# Nanobody mutations at the interface with a DUF2147 protein

The target was a DUF2147 domain-containing protein from *Phenylobacterium* sp.

Target sequence: MIAAPSTSLAQVPLAVSGDWVTPGLGGLVRLAPCTGDTSKLCGRLIWVLDERRVRRGTVGTEIIRGLAWRDGAWRDGTMLNPADGRVYKGSIRLVAGAARVSGCAGPLCQEQVWRPLASIPRP

Starting nanobody, numbered sequentially: QVQLQESGGGLVQPGGSLRLSCAASGSTISSYVAGWYRQAPGKQREPVAISSSGGTAYYAEPVKGRFTISRDNAQNKVYLQMNSLKPEDTAVYYCWLYSIRRERTSWGQGTQVTVSS

Structure prediction before any mutation:
Amino acid sequence: MIAAPSTSLAQVPLAVSGDWVTPGLGGLVRLAPCTGDTSKLCGRLIWVLDERRVRRGTVGTEIIRGLAWRDGAWRDGTMLNPADGRVYKGSIRLVAGAARVSGCAGPLCQEQVWRPLASIPRP
Amino acid sequence: QVQLQESGGGLVQPGGSLRLSCAASGSTISSYVAGWYRQAPGKQREPVAISSSGGTAYYAEPVKGRFTISRDNAQNKVYLQMNSLKPEDTAVYYCWLYSIRRERTSWGQGTQVTVSS
């Protein structure tokens, strides 16, 4: 029995997994397949620059949940904003090695650009 | 302009320890984010450890529990204590400082760590 199909279905693309830097080196988020459903993308807040700017107890928790791959982006899941504790409808799209991360509350959306931690630029 | 000089690298047997030191000059380090990256032959540069100016530390998964970043603001130095070294830790290790205000990174020249029998 040939097992070659095991590489072809329902996996989180490796390019999105990893440790990502939020704007201004404000935090690090680890993106990885969700524990309960490896076809989905989850994210854990693993470090913040200034703990006074985030709600107590948020570091170390899963702040991105259940993003599904659809139409060229990770979407249809939730994102918690560590600063205010609000949950938004979230999406992530990879563009030119960066992650465009959107959170929406109804029609109102905000976007951040996250970069891989390994790519912190040299001056 | 901040200048960085690493030291403390060398050849060590698996299971051994090394302490890397990074001396900064040209500015004090107390307000900088400090860290260590490494690059093994044929691989992309990867983060190892980051310390905020207040001392909150991040560690990459392969080194968690074995490496410790620390800083001595009075001596203007950043350290990386590396215990339980493995052949996979063989790399050139770079110190860096990041200024949040200026959004600029300064890098050292690197120090070679080789873990081999």

All structures and effects described here come from computational prediction, not measurement, and real binding may differ.

## The CDR2 and CDR3 surface

Round 1 combined I50F and Y58H in CDR2, and predicted binding was reduced. In the template, the starting nanobody, I50 rested against target L117, while Y58 hydrogen-bonded to target D19 and packed against L28, I46, W47 and L117. The variant could not be placed reliably, and the effects of the two mutations could not be separated.

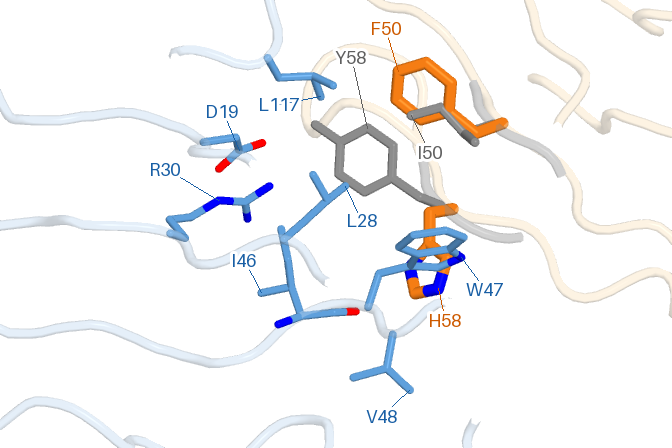
I50F and Y58H overlaid on the template's pose near target D19, L28, I46, W47 and L117, with old side chains gray, new ones orange and target residues blue. Throughout, dashed lines are the polar contacts of just the one model drawn; the text counts only contacts that most of the models share.

In round 2, Y98A in CDR3 was predicted to be harmful. The tyrosine had lain against L25 in a target loop, and alanine is probably too short to cover that leucine. No dependable pose emerged.

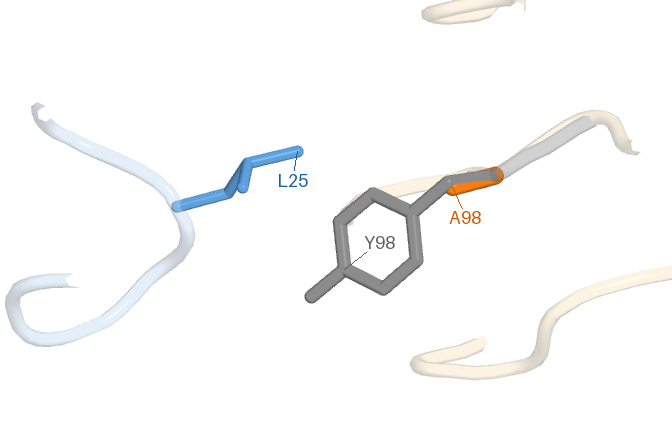
Y98A overlaid on the template's pose beside target L25.

Round 3 tested Y58I, and computed binding went down. The pose was uncertain, but isoleucine has neither a hydroxyl for target D19 nor a broad ring for the adjacent nonpolar patch, which may explain the loss.

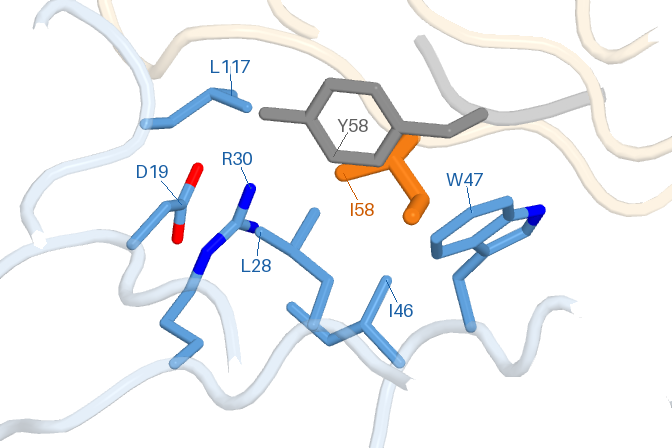
Y58I with target D19, L28, I46, W47 and L117.

Round 4 paired T56V in CDR2 with W96K in CDR3, for a predicted loss. T56 had made a backbone hydrogen bond to target W47, and W96 had packed against target I120. Lysine would bring a charge to that nonpolar contact, although neither mutation was tested alone and the complex was not confidently modelled.

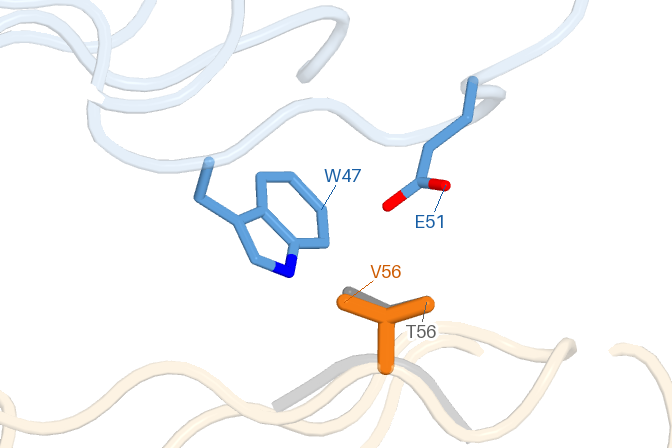
T56V overlaid on the template's pose near target W47 and E51.

With A57W in CDR2 and Y98I in CDR3, the round 5 variant was predicted to bind more weakly. A57 had only grazed target W47, whereas Y98 had covered target L25. Added bulk at 57 or loss of the ring at 98 could have been responsible; there was no reliable pose to distinguish them.

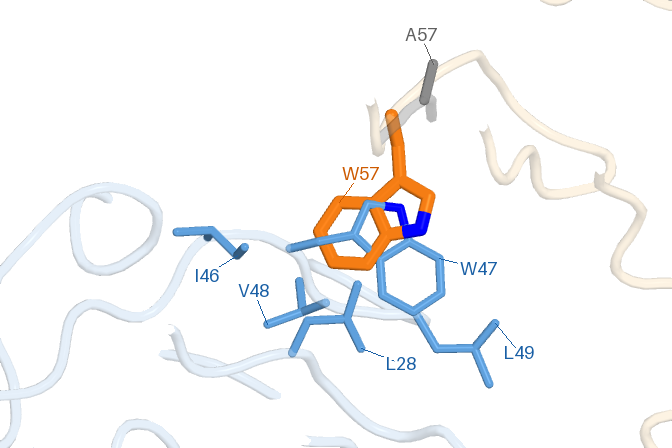
A57W overlaid on the template's pose near target I46, W47, V48 and L49.

In round 6, T105V in CDR3 lowered computed binding. The threonine had made only marginal contact with target I120, P121 and P123, and the variant's placement was uncertain. The contacts did not explain the result.

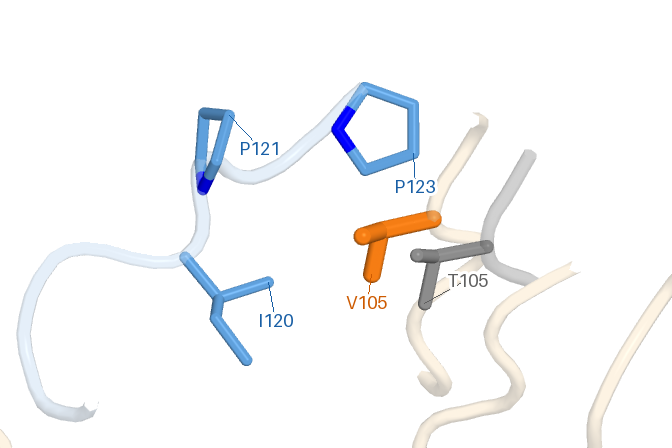
T105V with target I120, P121 and P123.

Round 7 introduced S52W and Y59M in CDR2, together predicted to be harmful. S52 had brushed target W47 and L49, and Y59 had no consistent contact. Tryptophan may have been too large for the site, but the pair gave no trustworthy pose, and the starting nanobody remained the template.

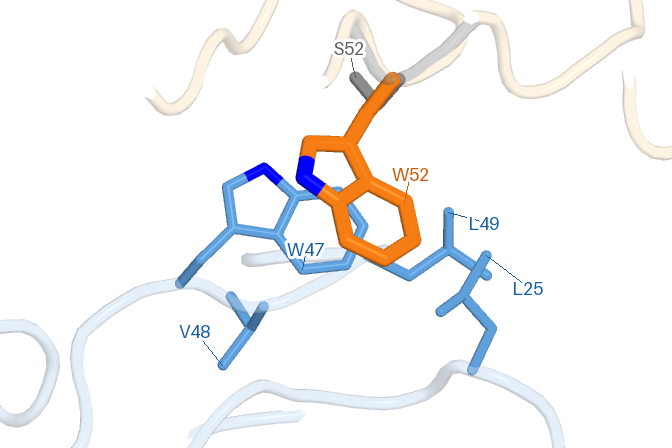
S52W overlaid on the template's pose near target L25, W47, V48 and L49.

## CDR2 beside target residues 47 to 52

Round 8 combined S52N and G54R, and predicted binding was greatly improved. Where serine had scarcely reached the target, N52 packed against W47 and L49 and hydrogen-bonded to E51 and the backbone of V48 and L49. G54 had made no consistent contact, but R54 formed salt bridges with target D50 and E51, despite lying near the positively charged target R52.

Elsewhere, binder V33 and I50 gained packing against target W47 and binder T56 gained a hydrogen bond to E51, while binder Y37 lost contact with A118. A compact amide probably suited the exposed backbone, and a long cation the acidic side chains, though their separate shares were unknown. This variant became the template.

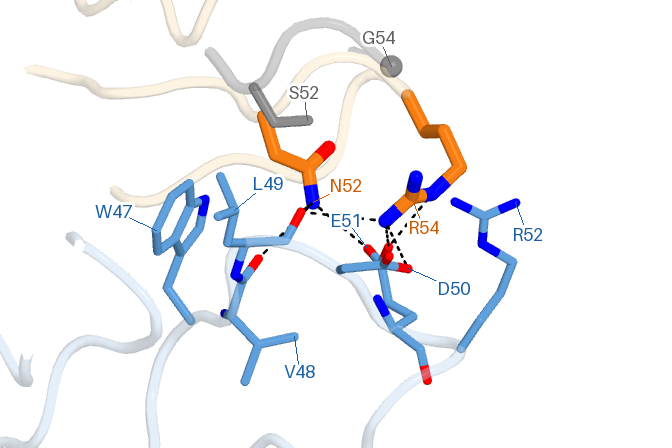
S52N and G54R with target W47, V48, L49, D50, E51 and R52.

In round 9, A57G produced a predicted loss. Alanine and glycine both touched target W47 only lightly, so the contacts offered no explanation. Glycine may have made CDR2 more flexible.

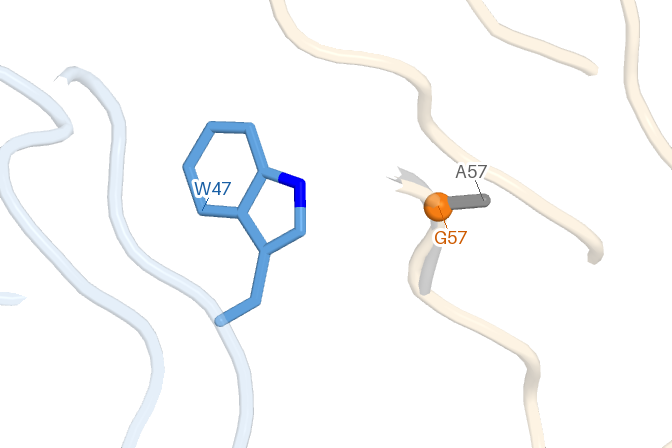
A57G beside target W47.

Round 10 tested S53P, which was predicted to be helpful. Serine had no persistent target contact, and proline merely grazed target L49. Because proline restricts the backbone, it may have steadied the loop between binder N52 and R54. The mutation was carried forward in the template alongside S52N and G54R.

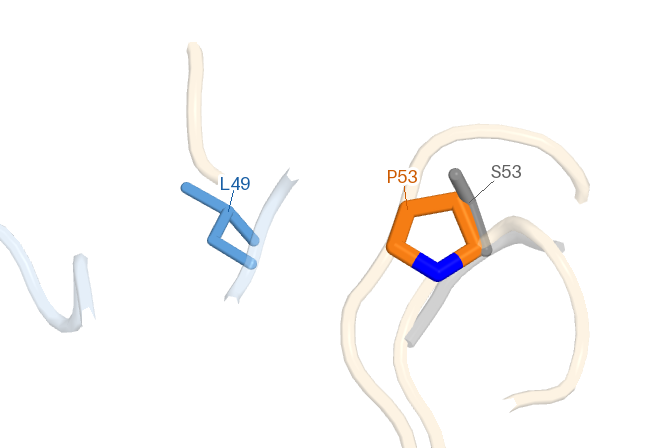
S53P beside target L49.

In round 11, N52Y and R54D together sent computed binding sharply down. In the template, N52 made its hydrogen bonds, and R54 paired with target E51 and packed against target R52. The mutations removed the amide and put a negative charge near an acidic patch. Either could have contributed, and no convincing pose was found.

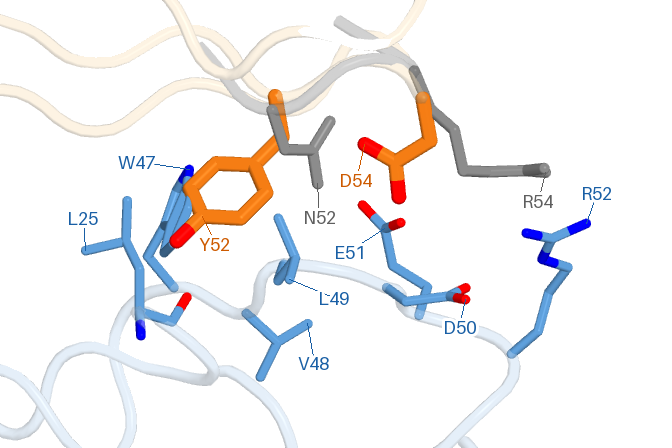
N52Y and R54D overlaid on the template's pose near target W47, V48, L49, D50, E51 and R52.

## CDR2 around target W47 and L117

Round 12 introduced Y58D, a large predicted loss. The variant could not be positioned with confidence. Aspartate probably failed to replace the ring's packing against target L28, I46, W47 and L117, and may also have been repelled by target D19.

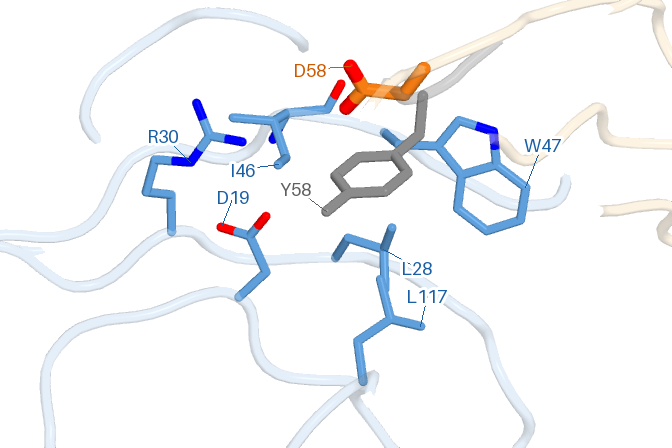
Y58D overlaid on the template's pose near target D19, L28, I46, W47 and L117.

Round 13 applied Y58I to the current template, and the variant was predicted to bind far more weakly. Isoleucine still packed against target I46 and W47, but the hydrogen bond to D19 and the packing against D19, L28 and L117 were gone. Binder E61 also stopped packing against target R30. Hydrophobicity alone thus appeared insufficient without tyrosine's reach and hydroxyl.

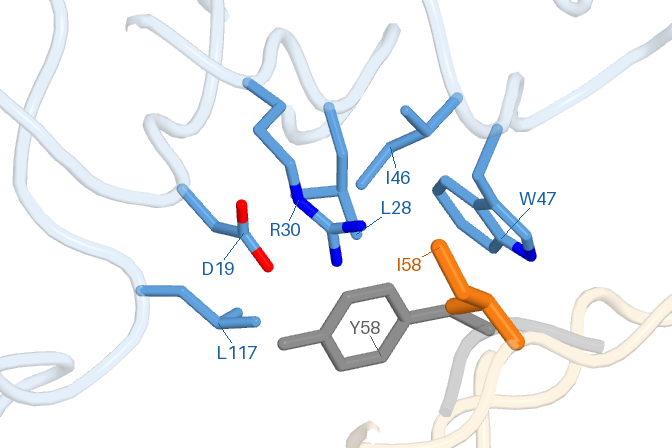
Y58I with target D19, L28, R30, I46, W47 and L117.

In round 14, I50W greatly reduced predicted binding. Tryptophan kept isoleucine's contacts with target W47 and L117 and added L25 and L28. However, binder V33 lost target L25, framework Y37 lost its hydrogen bond to the L117 backbone, and framework R45 lost its packing against target R122. The larger ring seemed to gain its contacts by displacing those of other residues.

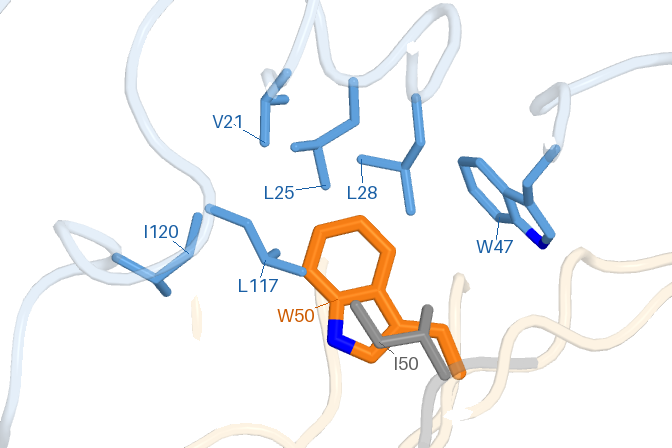
I50W with target L25, L28, W47 and L117.

## The CDR2 loop and its flanks

Round 15 tested R54Y, and computed binding fell steeply. A neutral tyrosine could not reproduce the salt bridge to target E51, and no reliable pose was obtained. This single mutation suggested that arginine mattered in its own right, probably through its charge.

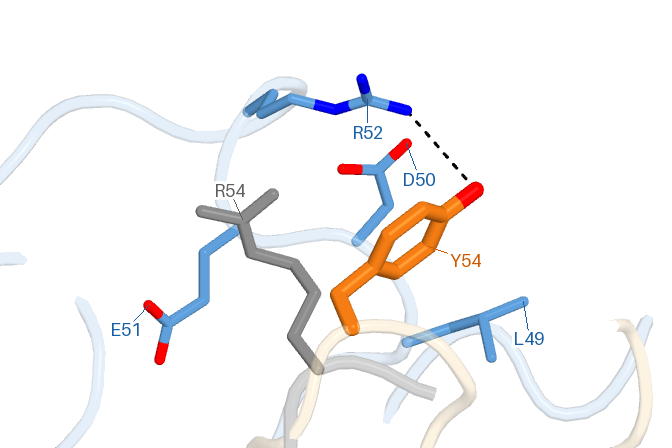
R54Y with target L49, D50, E51 and R52.

In round 16, S51R was predicted to be very harmful. Serine had lightly touched target W47, and arginine made no consistent target contact. So small a change in contacts did not account for the loss; the long side chain may have disturbed the shape of CDR2.

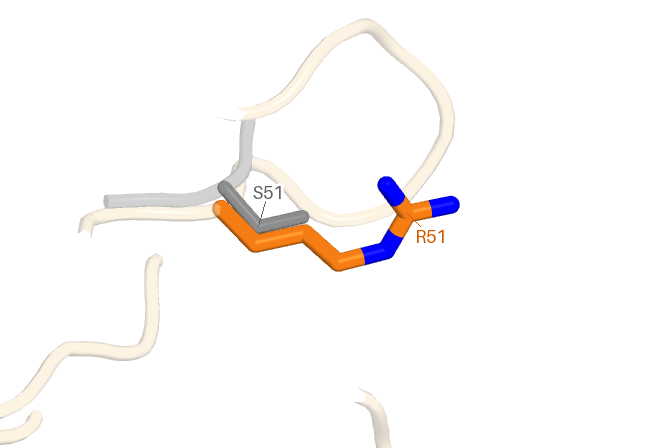
S51R, with no target residue close enough to be drawn.

Round 17 paired N52E with Y59N, giving a large predicted loss. Glutamate lacks the donor group with which N52 could hydrogen-bond to the target backbone and E51, and it might repel E51. Y59 had only skimmed target R30, but its replacement could not be ruled out as a cause, and the pose was unresolved.

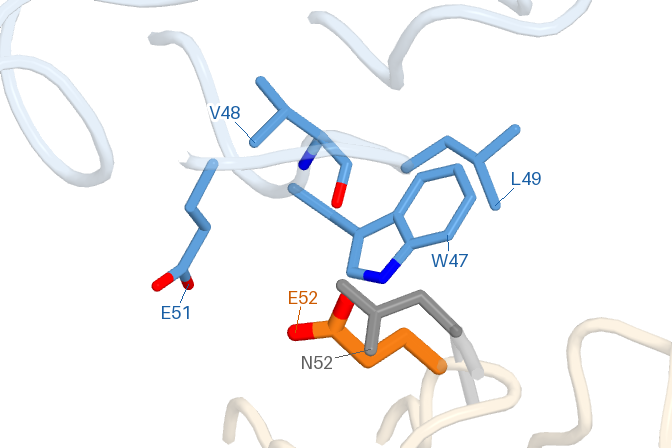
N52E with target W47, V48, L49 and E51.

## CDR3 and CDR1 beside the target's loops

In round 18, T105I left predicted binding essentially unchanged. Like threonine, isoleucine made only glancing contact with target I120 and P121, while binder W96 lost its packing against I120. The extra nonpolar surface brought no evident benefit, and the template kept T105.

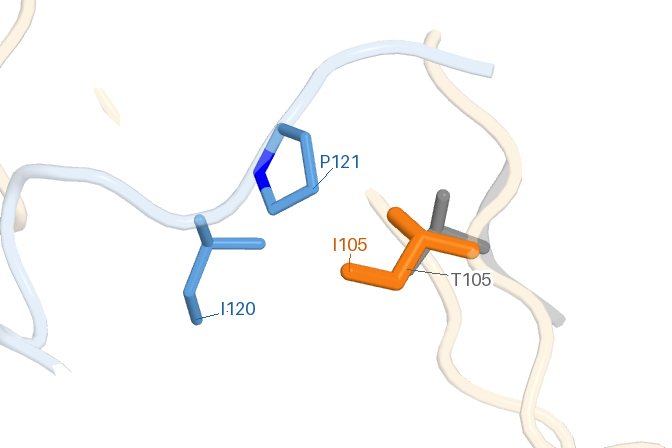
T105I with target I120 and P121.

Round 19 introduced V33M in CDR1, and computed binding dropped substantially. Valine had packed against target L25 and W47. The longer methionine may have crowded this site, although the variant had no dependable pose to confirm it.

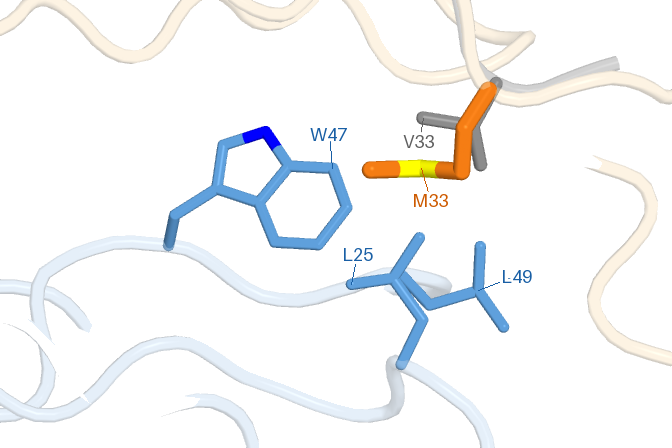
V33M overlaid on the template's pose near target L25, W47 and L49.

## The resulting interface

The best design was the round 10 template, carrying S52N, S53P and G54R. It was predicted to bind far more tightly than the starting nanobody, and its interface was modelled with moderate confidence.

Final sequence: QVQLQESGGGLVQPGGSLRLSCAASGSTISSYVAGWYRQAPGKQREPVAISNPRGTAYYAEPVKGRFTISRDNAQNKVYLQMNSLKPEDTAVYYCWLYSIRRERTSWGQGTQVTVSS

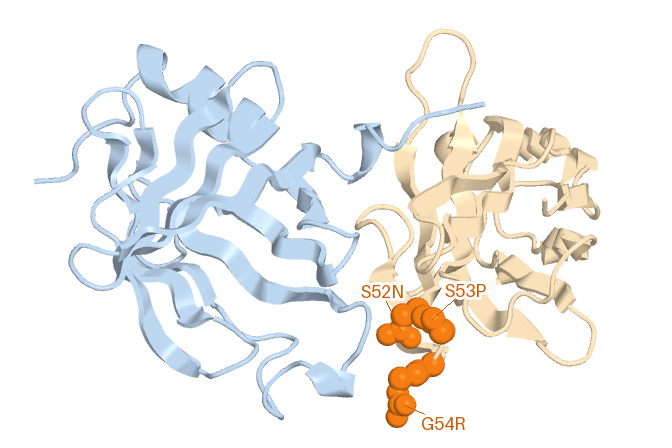
The whole final complex, with the target pale blue, the binder pale orange and the side chains that differ from the start as orange spheres.

The predictions favored a CDR2 that complements target residues 47 to 52: asparagine at binder position 52 for hydrogen bonds to the backbone and E51, proline at 53, and arginine at 54 for a salt bridge to E51. They also favored tyrosine at 58, linking target D19 to the nonpolar patch around W47, compact aliphatic side chains at 33 and 50, and tyrosine at 98 against target L25. Binder W96 and I100 added nonpolar contacts, and framework Y37, R45, P47, E61 and W107 extended the interface to target R30 and the C-terminal segment, although none of these was tested alone.

The predictions argued against larger side chains at 33, 50 and 51, glycine at 57, alanine at 98, and replacing Y58 or R54. Acidic residues facing target D19 or E51 appeared only in variants with weaker computed binding, and a more hydrophobic residue at 105 offered no predicted gain.